# Reading the interface of a minibinder for a DUF4158 protein

A lone tryptophan sits in a helical part of the site considered here, among a mixture of basic and hydrophobic side chains. The target is a DUF4158 domain-containing protein from Streptosporangiales, possibly just one domain of it, and the binder is an 80-residue minibinder.

Target: MRTRWRCGRLGFALLLKYYTRHGRFPRGRAEFADEVVDYVARQVKVPASELGLYDWTGRTNEYHRAQIRDHLGFRVCGVVDAE

Starting binder: MSESLLIRLARVFYRAVKKTDSDDEIIEILQRFLEENSDKEYHLLVLVDRKNNPMLYIFDGDEPVASILIVGGVIFYSIL

Modelled complex:
Amino acid sequence: MRTRWRCGRLGFALLLKYYTRHGRFPRGRAEFADEVVDYVARQVKVPASELGLYDWTGRTNEYHRAQIRDHLGFRVCGVVDAE
Amino acid sequence: MSESLLIRLARVFYRAVKKTDSDDEIIEILQRFLEENSDKEYHLLVLVDRKNNPMLYIFDGDEPVASILIVGGVIFYSIL
């Protein structure tokens, strides 16, 4: 089984982080400081260098954008008290 | 990921964000819980929304499988 998702988790995480803060998707890699990429890469356990394989204009990016819009469009499965 | 496990994880997340501002520490607490309560390996991403509410995304491999949002004392969760 081949997976192109080595960089996919990092790309997705960056898109999600950007979208939740700004309400729009980034235009590409240039909108992220290297420090932000390094930080997110550590969180999701992907080497930051793998981001070079992520195509900001490809089918994977389009799929990730669609997923993020769906998730953040109030697709709540449930609500509970925290305590 | 089962809904039961997700709800329990969400409560641990709530307590962790109350305890510390360090995302690395929050992830460590959550991973310890998952190790003790699941045989499956998950990856975690800690976020905030535009109103600074804590959020968590949970990945099974490279697929996002669940999310958590905490607003005040209320947990909103989704199976993705």

All structures and effects here come from comparing computer predictions, and none is measured. Each step makes one or two substitutions in the parent, meaning the best binder so far. The starting binder cannot be placed on the target with confidence.

## 1. L47->E and I75->K

The binder's L47, in strand 1, and I75, in strand 4, have no assignable target partners. Seemingly, the variant's predicted affinity is lower than the parent's, so the parent stays. Its placement is still uncertain. Charging two hydrophobic strand positions may be costly, but neither substitution can be singled out.

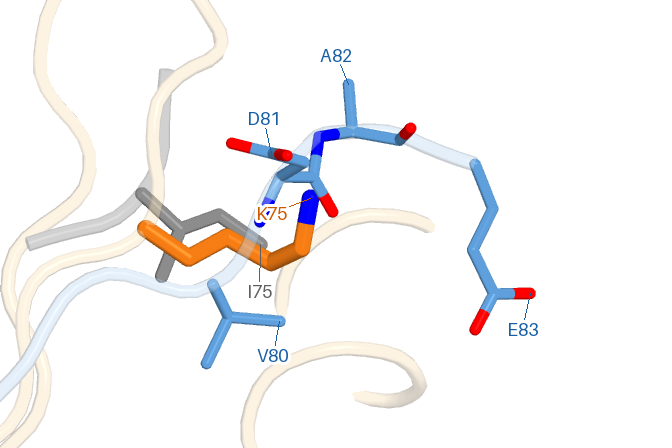
Binder substitution I75->K near target V80, D81 and A82, with the old side chain gray, the new one orange and target residues blue. The close-ups each come from a single predicted structure, whose polar contacts are dashed; the discussion ignores those that don't recur across predictions.

## 2. D62->E and P64->V

The binder's D62 lies in a loop and P64 in strand 3, both without reliable contacts. The pair is about neutral with respect to predicted affinity and is dropped. The variant does settle into a pose. E62 rests against target W5 and R9, hydrogen-bonds to the backbone of R6 and R9, and forms a salt bridge with R9, while V64 meets target F12. Plausible contacts alone do not ensure a gain.

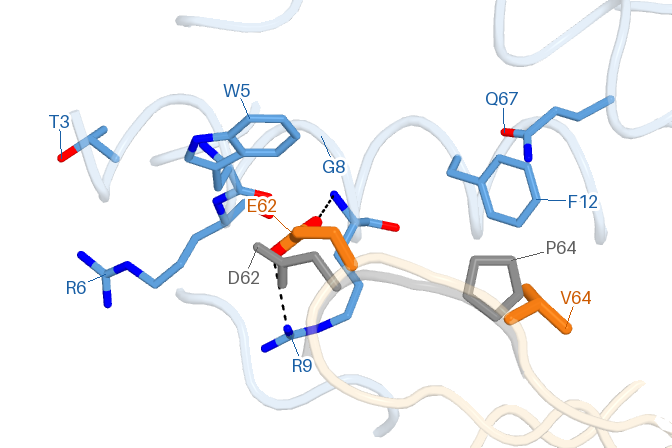
D62->E and P64->V near target W5, R6, R9 and F12.

## 3. Y14->L and V46->Q

Neither Y14, in the binder's helix 1, nor V46, in strand 1, has a known partner yet. Together the substitutions likely make a looser binder in the model, and both are discarded. No dependable pose emerges to explain this. Losing an aromatic ring or a strand-favoring valine could each matter.

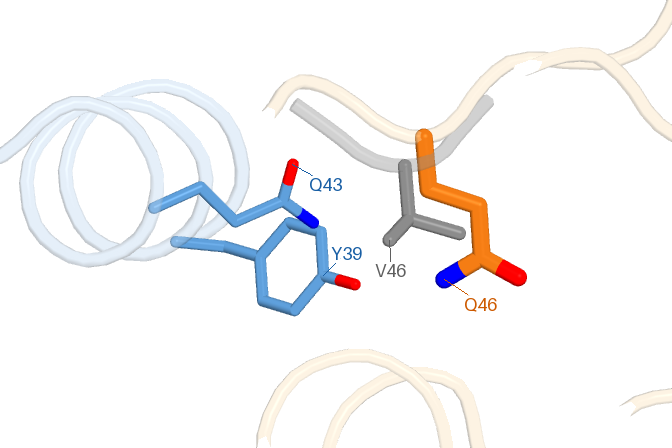
V46->Q near target Y39 and Q43.

## 4. I75->V

This substitution takes one carbon from the binder's I75, whose contacts remain undefined. Upon I75->V, the complex is predicted to form about as readily, and the parent stays. The pose is still unresolved. Valine is branched and hydrophobic like isoleucine, which may be why it is tolerated.

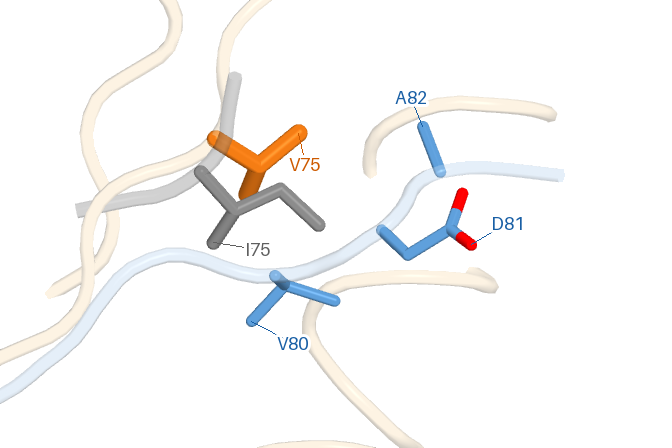
I75->V near target V80, D81 and A82.

## 5. G61->Y

The binder's G61 is a loop residue with no established contact. Computed for G61->Y: essentially unaltered binding to the target. Glycine stays. The added ring brings no reliable placement, so there is little to interpret.

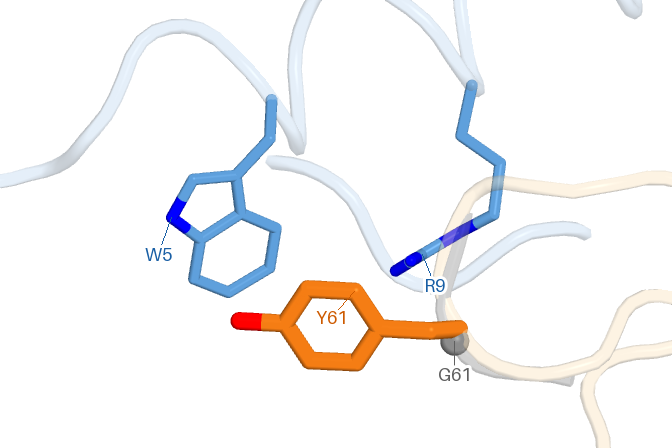
G61->Y near target W5 and R9.

## 6. M55->E

M55 lies in the binder's strand 2, also without an assignable partner. Grafting M55->E onto the parent loosens its predicted grip, and the substitution is rejected. The variant cannot be placed confidently either. A carboxylate may be unwelcome where a nonpolar side chain stood, though no contact shows this.

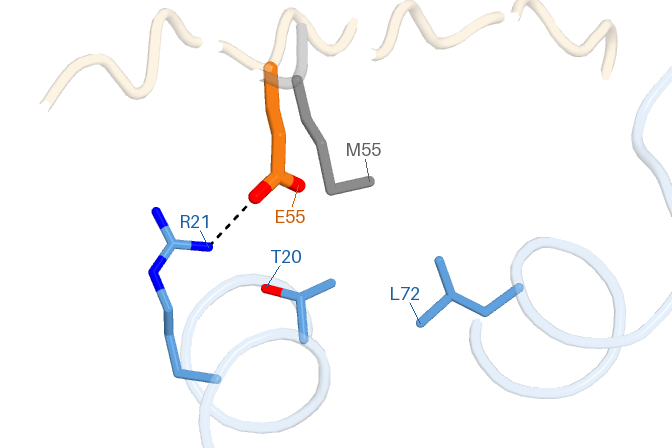
M55->E near target T20, R21 and L72.

## 7. Q31->Y

Q31 sits in the binder's helix 2, with no defined target contact. The variant's predicted affinity is far higher than the parent's, and it becomes the new parent. The binder now takes a definite position, with Y31 hydrogen-bonding to the backbone of target Q43 and lying against target K45. Tyrosine offers a flat ring for the lysine's hydrocarbon stem and a hydroxyl for the backbone, a combination that plausibly anchors the pose.

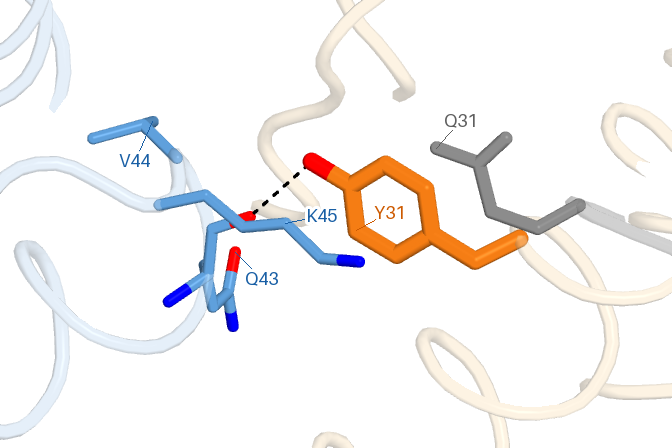
Q31->Y beside target Q43, V44 and K45.

## 8. I58->V

The binder's I58, in strand 2, makes no lasting contact with the target. The I58->V substitution is roughly neutral for predicted affinity and is not kept. Valine does not engage the target either, which probably explains the indifference. Elsewhere, binder E63 gains a hydrogen bond to target Q67 without evident benefit.

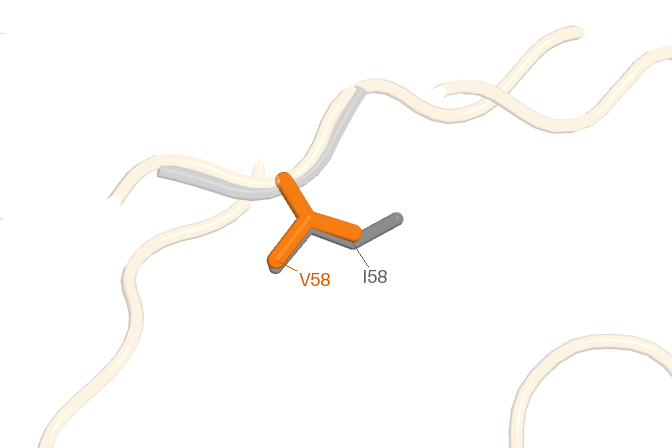
I58->V, with no target residue close enough to be drawn.

## 9. V74->R

V74, in the binder's strand 4, only grazes target V79 and V80. V74->R likely makes the binder tighter, according to the model, and is carried forward. R74 lies against target V79. No salt bridge appears, so the gain may come from arginine's long stem reaching a surface that valine scarcely could.

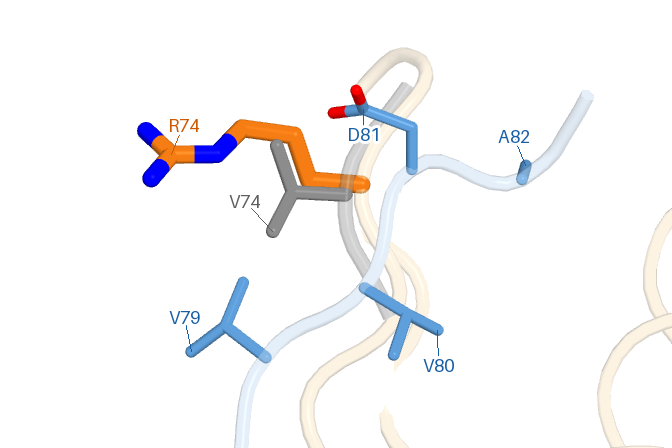
V74->R near target V79, V80, D81 and A82.

## 10. R74->V and Y77->L

In strand 4, the binder's R74 rests on target V79, while Y77 contacts target C77 and G78 and pairs with both through backbone hydrogen bonds. Upon these substitutions, the complex is predicted to form less readily, so the parent stands.

V74 again only brushes target V79 and V80. L77 keeps the backbone bond to target G78 and touches G78 and V80, but loses C77. Binder S78 also loses its hydrogen bond to the backbone of target R75. Undoing step 9 probably contributes, so leucine's own effect is unclear.

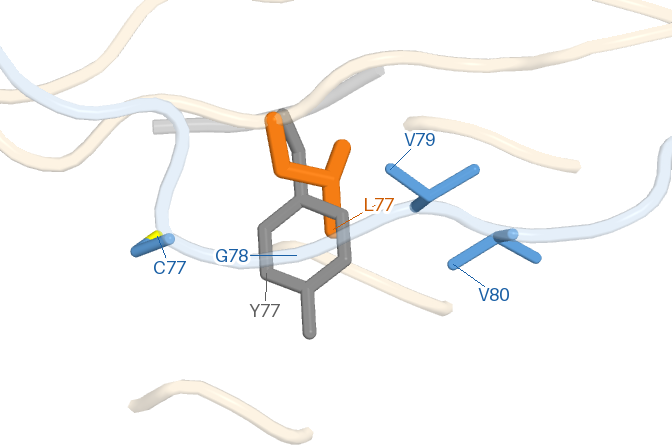
Y77->L near target C77, G78, V79 and V80.

## 11. V46->T

The binder's V46, in strand 1, hydrogen-bonds through its backbone to target Q43. Computed for V46->T: about the same binding, so valine stays. T46 keeps that bond, adds a backbone bond to target K17 and reaches Q43 with its hydroxyl, while binder S78 loses its bond to target R75. These changes may offset one another, and new hydrogen bonds often do little more than replace those to water.

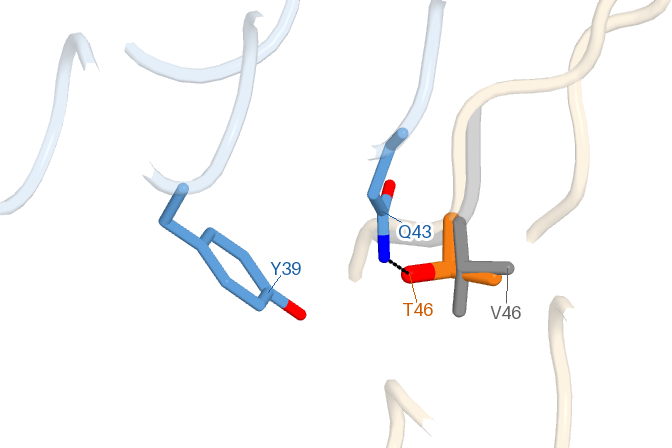
V46->T near target Y39 and Q43.

## 12. M55->L

In the current parent, M55 of strand 2 makes only glancing contact with target T20. Grafting M55->L onto the parent improves its predicted grip, and the variant takes over as parent. L55 has no persistent target contact, so the interface does not explain the gain. Leucine is nonpolar and less flexible than methionine and may steady the binder itself, which would also fit the poor showing of glutamate in step 6.

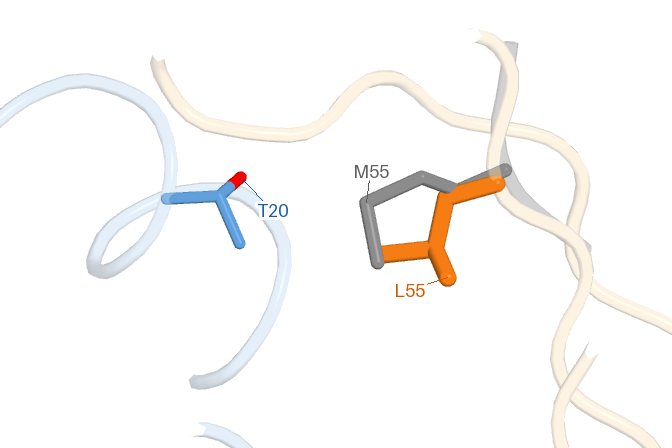
M55->L near target T20.

## 13. Y77->F

This substitution removes the hydroxyl from the binder's Y77, which lies against target C77 and G78 and pairs with their backbone. The variant's predicted affinity is lower, and tyrosine is retained.

F77 preserves those contacts and adds target V79, while binder L47 gains contact with target K17. However, binder Y57 loses its packing against target F12 and H71 and its hydrogen bond to H71. The cost may therefore come from a shift in how the binder sits. Both replacements tried at position 77 lack the hydroxyl, although the contacts reveal no direct role for it.

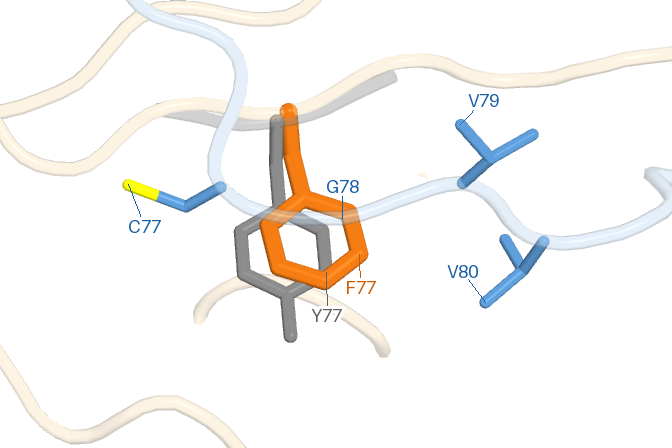
Y77->F near target C77, G78, V79 and V80.

## 14. Y31->K and H43->Y

The binder's Y31, in helix 2, bonds to the backbone of target Q43 and leans on K45, while its H43, in strand 1, rests against target R9 and K45. The pair reduces predicted affinity and is discarded.

K31 makes no stable contact, whereas Y43 keeps histidine's partners. Binder L47, V48 and R50 gain contacts with target K17, R21 and T20 respectively, but binder D62 loses its packing on target G8 and its bond to the R9 backbone. Given step 7, losing Y31 is the likelier cause, especially with a positive charge now near target K45, but the effects are not separated.

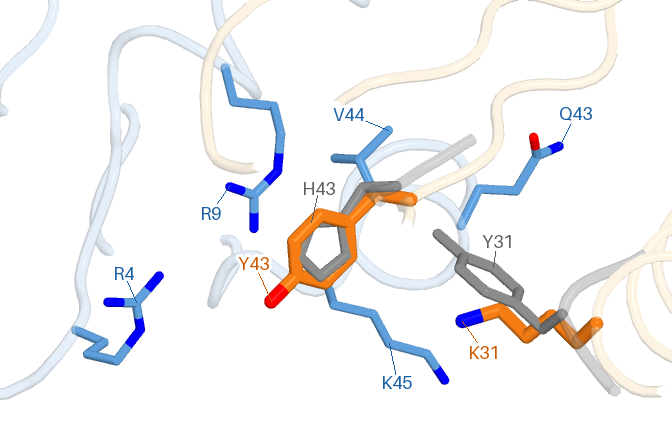
H43->Y and Y31->K near target R9, Q43, V44 and K45.

## 15. D62->E

The binder's loop residue D62 touches target G8 and R9, with a hydrogen bond to the R9 backbone and a salt bridge to its side chain. In the model, D62->E makes the binder neither appreciably tighter nor looser, and aspartate stays. E62 keeps both links to R9, adds a bond to the target's G8 backbone, and now packs on W5 and R6 in place of G8. As step 2 also suggests, either acid seems to serve.

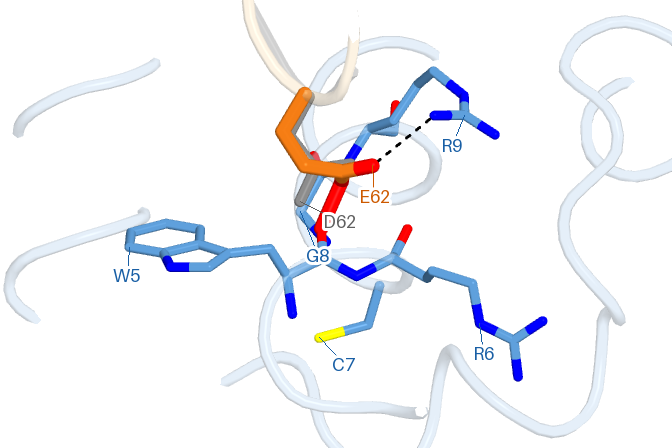
D62->E near target W5, R6, G8 and R9.

## 16. S78->D and L80->F

The binder's S78, in strand 4, hydrogen-bonds to the backbone of target R75, and its terminal L80 rests on target H71. Upon these substitutions, the complex is predicted to form more readily, and both are kept.

D78 forms a salt bridge with target R75 and packs against R75 and C77. F80 touches both H71 and R75, and binder F76 gains contact with target C77. An acid and an aromatic ring each suit an arginine, so either or both may be responsible.

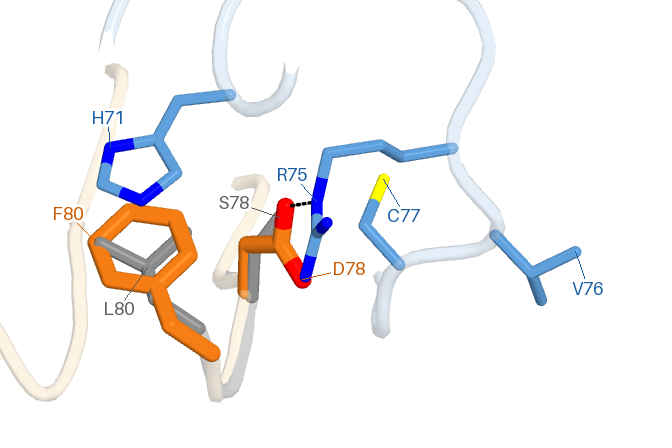
S78->D and L80->F near target H71, R75 and C77.

## What this target wants from a binder

The best design comes from step 16 and carries Q31->Y, M55->L, V74->R, S78->D and L80->F. It has a confidently modelled interface and is predicted to bind far better than the starting binder.

Final binder: MSESLLIRLARVFYRAVKKTDSDDEIIEILYRFLEENSDKEYHLLVLVDRKNNPLLYIFDGDEPVASILIVGGRIFYDIF

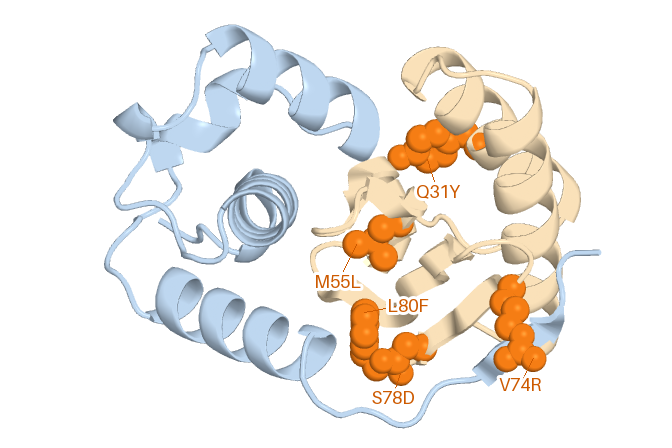
The whole final complex, with the target pale blue, the binder pale orange and side chains that differ from the start as orange spheres.

The predictions most clearly favor tyrosine at binder position 31, against the target's Q43 backbone and K45. They also favor an acid of either length at 62 facing target R9, and aspartate at 78 together with phenylalanine at 80 around target R75.

The modelled interface also uses nonpolar packing and backbone pairing. Binder L45, L47, Y57 and F59 cover the target's helical surface around F12, A13 and L16, with Y57 also bonding to H71, though these positions are not tested singly. Binder G73, I75 and Y77 pair with the backbone of target A82, V80 and G78. Along this stretch the predictions favor a branched hydrophobic residue at 75, tyrosine at 77 and arginine at 74, although R74 shows no steady contact in the final model. At 55 they favor leucine, probably for an indirect reason.

The predictions argue against glutamate at 55 and against removing the hydroxyl at 77. Less certainly, because they are tested only in pairs, they disfavor charges at 47 and 75, lysine at 31, and leucine at 14 with glutamine at 46. Extra contacts alone earn little, particularly when established ones are lost elsewhere.